How does a binder grip the exposed edge of a folded protein? Such a site offers backbone groups that need hydrogen-bond partners, with greasy and charged side chains close together, and a binder has to accommodate them all. Here the target is a pentapeptide repeat-containing protein from Cyanophyceae, and the binder is a nanobody. All structures and binding outcomes are computed, and none is measured in the lab.

The target: MTAEELLKRYAAGERDFSGVDLEGVDLSGADLSGANLSRANLLAADLSGANLSRVNFTYAKLSLAKFIGATLEDANVAETSVVGTSFENANLRGVSGSFGHAHGCFFHNTIGRSGEIFVGPDSIEG

The starting nanobody: QVQLVESGGGPVEAGGSLRLSCAASGRTFSLKNMAWFRQAPGKEREFLSVLNLKSGMRSIADSVKGRFTMSRDPAKITVYLQMNGLKPEDTAVYYCAANSGEFSLDLAEAEEYDDWGQGTQVTVSS

This is the structural model for those sequences.
Amino acid sequence: MTAEELLKRYAAGERDFSGVDLEGVDLSGADLSGANLSRANLLAADLSGANLSRVNFTYAKLSLAKFIGATLEDANVAETSVVGTSFENANLRGVSGSFGHAHGCFFHNTIGRSGEIFVGPDSIEG
Amino acid sequence: QVQLVESGGGPVEAGGSLRLSCAASGRTFSLKNMAWFRQAPGKEREFLSVLNLKSGMRSIADSVKGRFTMSRDPAKITVYLQMNGLKPEDTAVYYCAANSGEFSLDLAEAEEYDDWGQGTQVTVSS
């Protein structure tokens, strides 16, 4: 599915995009708040600056994706794959669930679930 | 089976600095995360900062960002809390905590920690 097709359907009121293939798409700055993207393939997608509040990402593939400056407030990130994913300046306040597989993520000035600020190395996997 | 011993507390004038230390001993090979909390009289325990011992990843509560910095001794299982610009509102018992769980978005919650120190009092006078 192309970014243009997704955004057209979203603007028409559609919210269920579970399992869609969005690998490598440019969705930067998009408003997808409240969408169901469970099990979606977002490998290497650009979601920088996007409004992803309350999005359902459960079981989504988010590896190599960019969430730079995005808001994910109250999103569900349970069982997501986040290998090499960037969350620089992202807002994860209130997110539910935990990453299913995480390695090499970039955190800098990232707001965590409880409002804490992530600082230090780029990886959360030891 | 892990013992945590805090030190470095005491009285300090507003605007002053303190450095707290927490030394871990015993069966420390399983430890993965160490954290600082504080508790003022009549208040719930408040998360301040956590450090993953392997990756060096940290998070810090927004309320103390810019004033408090957590670090570790690379040679031993000891973590520090550098506290600058202290205010009367920082008066509390400061606790060190540790766990052997995987790094997660829940590490700001006191319930995630299995091992706790006895606490060290910090009293900030106006």

Residues are numbered sequentially along each chain, without an antibody numbering scheme. At the start, the binder's Arg58 and Ile60 pair backbone to backbone with the target's Val119 and Ile117, while the CDR3 loop lies alongside. Each mutant is compared with the running best, initially this design.

## Valine at 105

The binder's Leu105, in CDR3, rests against the target's Phe99 and Arg113. What would you predict for target engagement after L105V?

Probably far weaker engagement. The model finds no convincing placement for the mutant, and the swap is dropped. Valine is shorter and branches nearer the backbone, so it may not reach the surface leucine covers.

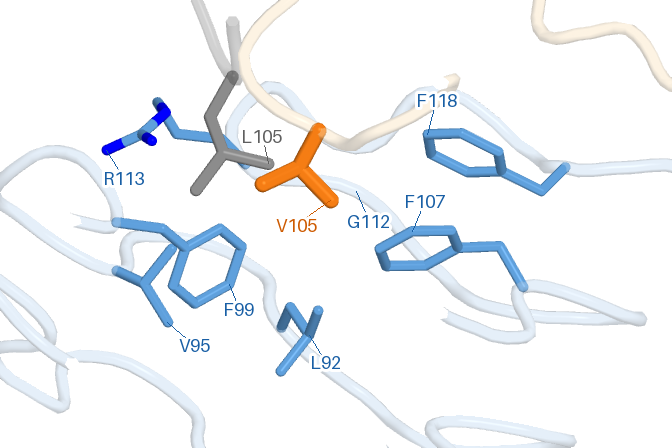
L105V near the target's Phe99, Arg113 and Phe118, with the old side chain gray, the new one orange and target residues blue. Each close-up shows one of several predicted models, with close polar atoms joined by dashes; the text goes by what most predictions agree on, which may be fewer bonds.

## Tryptophan at 56

The binder's Gly56, in CDR2, just grazes the target's Pro121. Does G56W improve binding?

No, the prediction is a regression, with no reliable bound arrangement. Tryptophan may be too bulky here, or the loop may need glycine's backbone freedom. Gly56 stays.

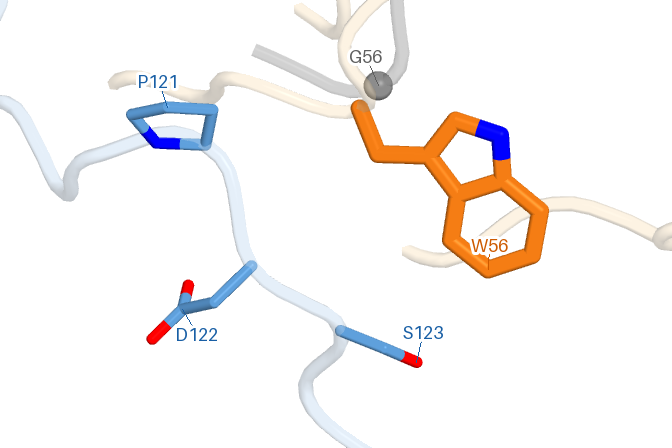
G56W beside the target's Pro121, Asp122 and Ser123.

## Tyrosine at 54

The binder's Lys54, also in CDR2, has no lasting contact with the target. What is the expected outcome of K54Y?

Probably much diminished binding. The mutant's position on the target becomes uncertain, which the original contacts do not explain. Lysine is retained.

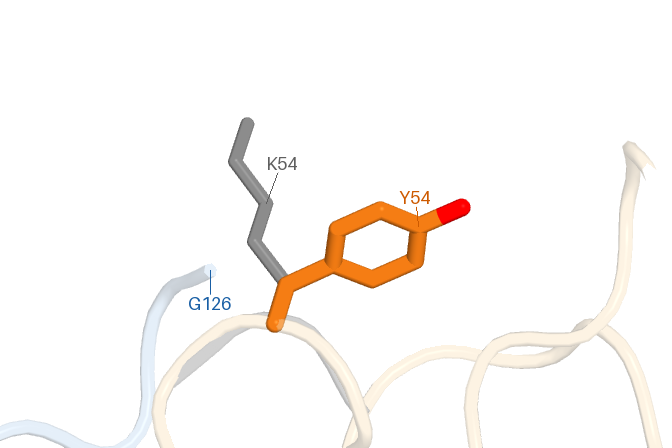
K54Y laid onto the earlier design's pose, with the target's Gly126.

## Arginine at 59

The binder's Ser59, in CDR2, lies against the target's Glu116 and Phe118. Could you order S59R without worrying about losing binding?

No, predicted binding drops sharply, and the model cannot dock the mutant with confidence. Arginine could in principle pair with glutamate, but its long, charged side chain may fit poorly beside Phe118 and disturb the backbone pairing on either side. The swap is discarded.

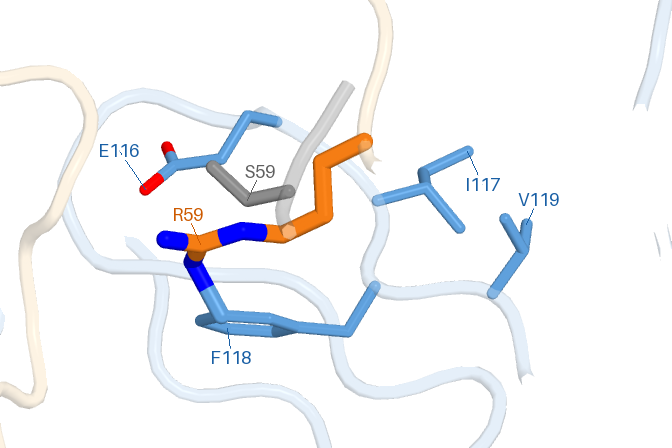
S59R facing the target's Glu116, Ile117, Phe118 and Val119.

## Glycine at 109

The binder's Glu109, in CDR3, hydrogen-bonds to the target's Ser114. What consequence do you predict for E109G?

Probably no change in engagement. Glycine makes no persistent contact, so the lost bond seems to matter little, perhaps because water can replace it. With nothing gained, Glu109 remains.

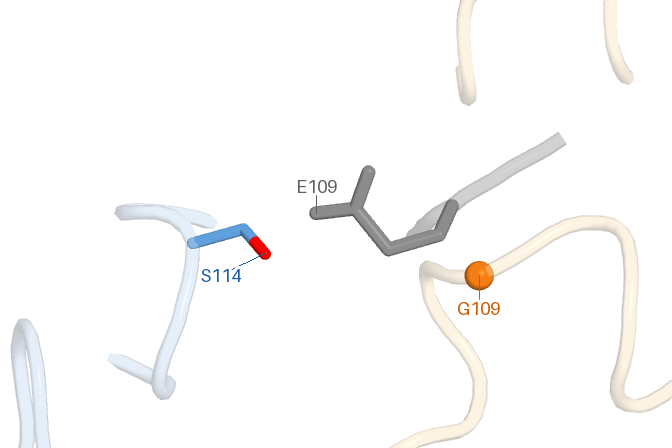
E109G near the target's Ser114.

## Phenylalanine at 105

The binder's Leu105 still meets the target's Phe99 and Arg113. Is L105F an improvement?

No, it is a predicted regression, again without a trustworthy bound structure. Since smaller valine and larger phenylalanine both lose, the spot seems to select for shape as well as greasiness. Leucine stays.

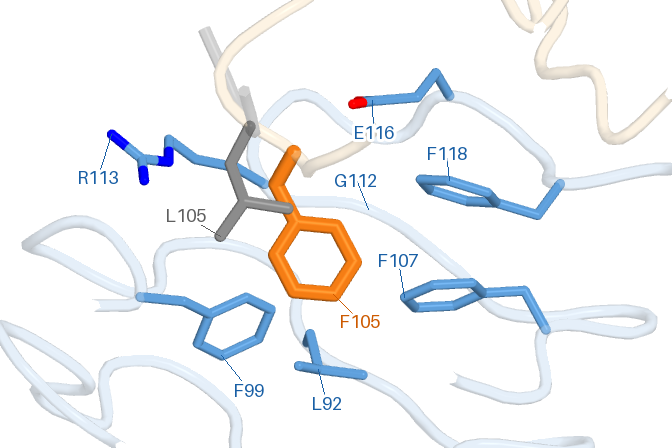
L105F among the target's Phe99, Phe107, Arg113 and Phe118.

## Isoleucine at 104

The binder's Ser104, in CDR3, makes no consistent contact with the target. What should you expect from S104I?

Probably improved binding. Ile104 nestles against the target's Phe99, Phe107 and Phe118, while the binder's Phe103 trades its contact with Phe118 for one with Ser98. Covering this aromatic patch with a nonpolar side chain likely explains the gain. This mutant becomes the running best.

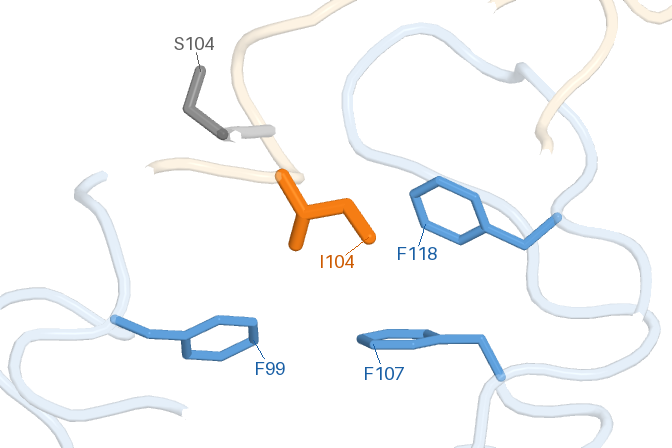
S104I with the target's Phe99, Phe107 and Phe118.

## Leucine at 57

The binder's Met57, in CDR2, leans on the target's Phe107 and Phe118. Can you order M57L without fear of losing binding?

Yes, predicted binding holds steady. Leucine keeps those contacts and also touches the target's Ile124, suggesting that either hydrophobic side chain serves. The running best keeps methionine.

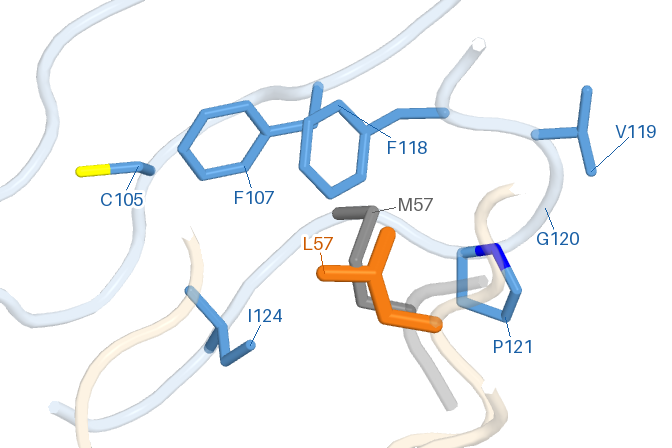
M57L beside the target's Phe107, Phe118 and Ile124.

## Tyrosine at 106

In the running best, the binder's Asp106, in CDR3, hydrogen-bonds to the target's Ser98 and forms a salt bridge with Arg113. How do you predict D106Y affects engagement?

It probably strengthens it. Tyr106 hydrogen-bonds to the backbone of the target's Gly97 and lies against Gly97 and Arg113. An exposed salt bridge competes with water, so a ring that covers surface and still offers a hydrogen bond may be worth more. D106Y joins S104I in the running best.

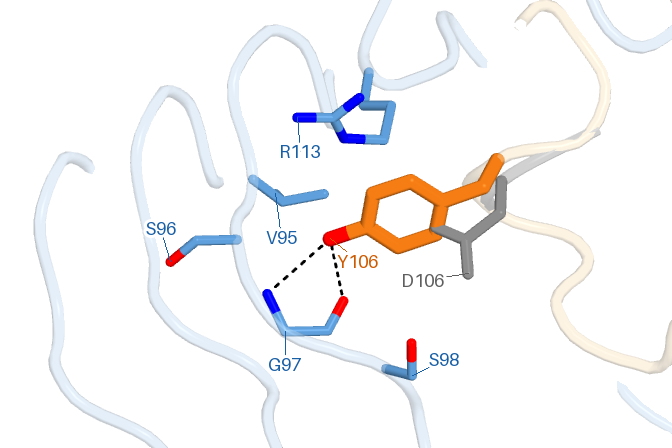
D106Y near the target's Gly97, Ser98 and Arg113.

## Tyrosine at 108

The binder's Ala108, in CDR3, only brushes the target's Ser114 and Glu116. Does A108Y improve binding?

No, the model predicts a regression. Tyr108 hydrogen-bonds to the target's Arg113 and presses against Arg113, Ser114 and Glu116, so the contacts alone do not account for the loss. The ring may crowd these polar groups or shield them from water. Alanine is kept.

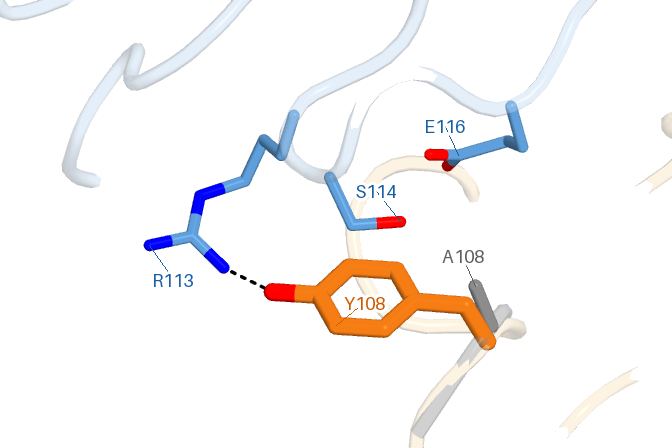
A108Y with the target's Arg113, Ser114 and Glu116.

## Isoleucine at 59

The binder's Ser59 still sits against the target's Glu116 and Phe118. What outcome is expected for S59I?

Probably improved binding. Ile59 touches the same residues; elsewhere, the binder's Leu105 regains contact with the target's Arg113, and its Phe47 loses touch with Glu116. Unlike arginine, isoleucine is compact, uncharged and at home in a strand, so it may cover Phe118 while supporting the backbone pairing. The running best is now S59I/S104I/D106Y.

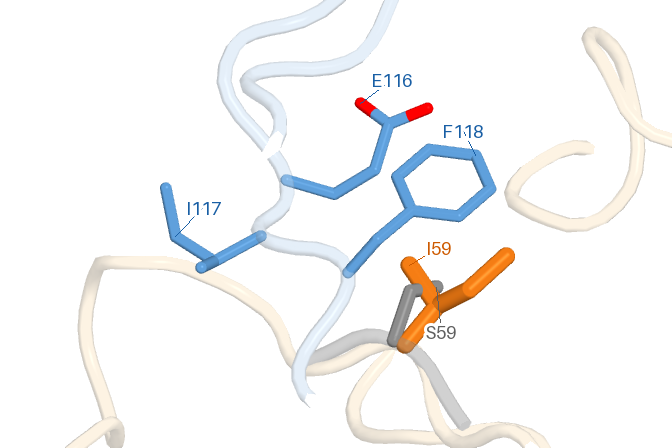
S59I facing the target's Glu116, Ile117 and Phe118.

## Leucine at 57, beside Ile59

The binder's Met57 now contacts the target's Phe118, Gly120 and Ile124. Is M57L safe to order in this setting?

Yes, the model suggests binding should hold steady. Leucine keeps Phe118 and Ile124 but gives up Gly120, and the binder's Lys54 loses a contact it has acquired with the target's Glu125. Preserving the hydrophobic contacts appears to be enough. The swap is not carried forward.

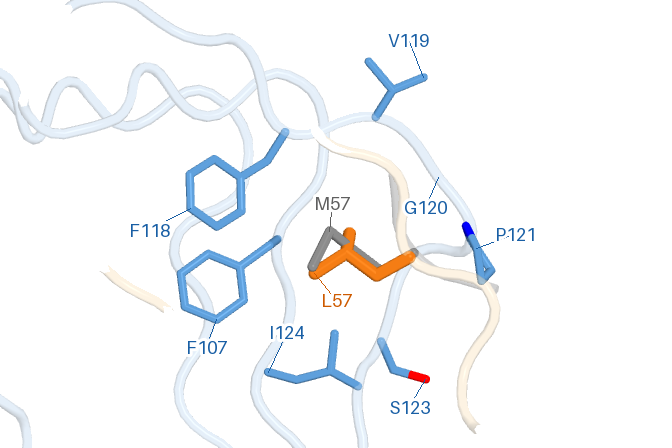
M57L near the target's Phe118, Gly120 and Ile124.

## Tyrosine at 108, with Ile59 present

The binder's Ala108 now rests against the target's Glu116. What do you predict for A108Y here?

Probably weaker engagement. The tyrosine again hydrogen-bonds to the target's Arg113 and contacts Ser114 and Glu116. Losing in both backgrounds suggests that the ring suits this polar spot poorly, despite its added contacts. Ala108 stays.

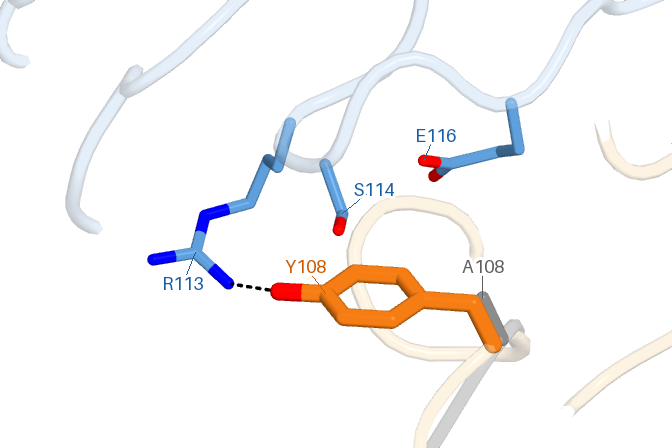
A108Y beside the target's Arg113, Ser114 and Glu116.

## Aspartate at 106

The binder's Tyr106 hydrogen-bonds to the target's Gly97 backbone and covers Gly97, Ser98 and Arg113. Does the reversal Y106D improve binding now?

No, a regression is predicted. Aspartate recovers its bond to Ser98 and its salt bridge with Arg113, but the binder's Met57 and Ile104 lose the target's Ile124, and Leu105 loses Arg113. Tyrosine may therefore help seat its neighbours too, and it is retained.

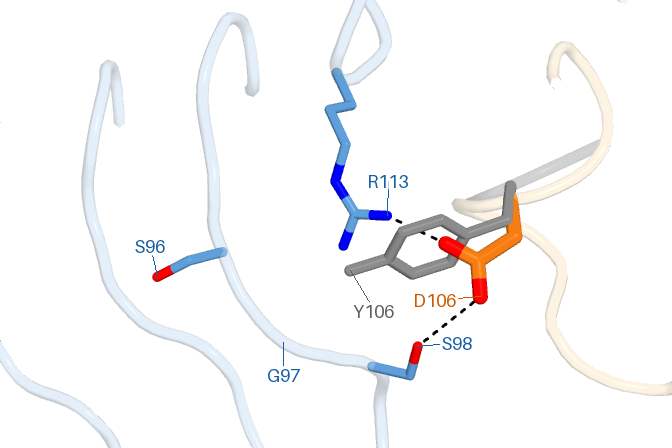
Y106D with the target's Gly97, Ser98 and Arg113.

## Aspartate at 103

The binder's Phe103, in CDR3, lies against the target's Ser98. What is the expected result of F103D?

Probably unchanged binding. Asp103 hydrogen-bonds to Ser98, while the binder's Tyr106 loses contact with that serine. With Ile104 covering the aromatic patch, a ring at 103 seems dispensable. The running best keeps Phe103.

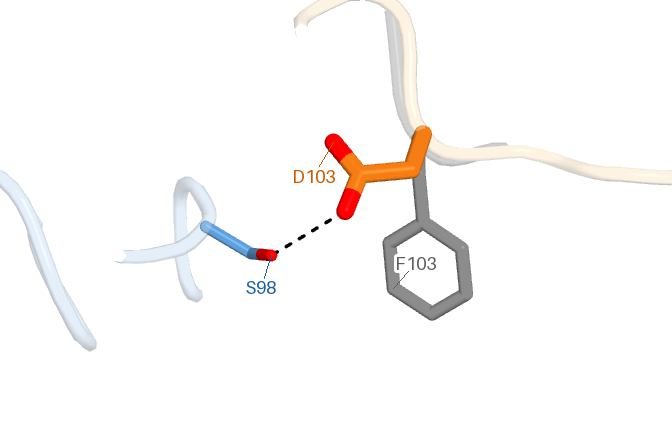
F103D next to the target's Ser98.

## What this target wants

The best design overall is S59I/S104I/D106Y, predicted to bind far better than the start and modelled with a confident interface.

Its sequence: QVQLVESGGGPVEAGGSLRLSCAASGRTFSLKNMAWFRQAPGKEREFLSVLNLKSGMRIIADSVKGRFTMSRDPAKITVYLQMNGLKPEDTAVYYCAANSGEFILYLAEAEEYDDWGQGTQVTVSS

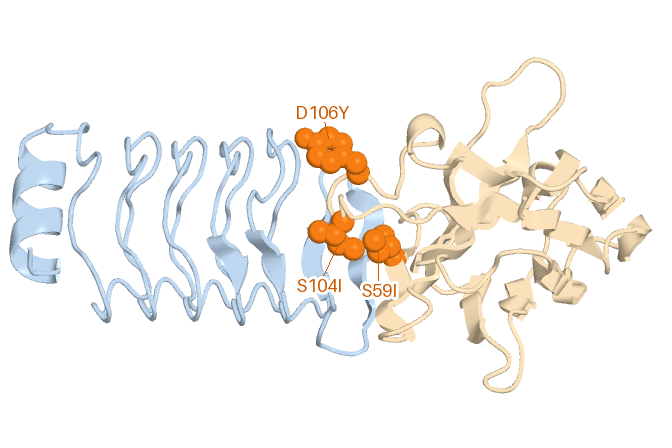
The whole final complex, with the target pale blue, the binder pale orange and side chains that differ from the start as orange spheres.

The predictions favor a binder that pairs its backbone with the target's Ile117 to Gly120, through Arg58 and Ile60, and covers the hydrophobic surface around the target's Phe99, Phe118 and Ile124. That calls for aliphatic side chains on the binder: isoleucine at 59 and 104, leucine at 105, and methionine or leucine at 57. At 106 they favor tyrosine, which reaches the target's Gly97 backbone and lies against Arg113, over a salt-bridging aspartate.

Binder positions 103 and 109 look more forgiving, accepting aspartate and glycine respectively in the backgrounds tried. The predictions argue against arginine at 59, valine or phenylalanine at 105, and large aromatic rings at 54, 56 and 108.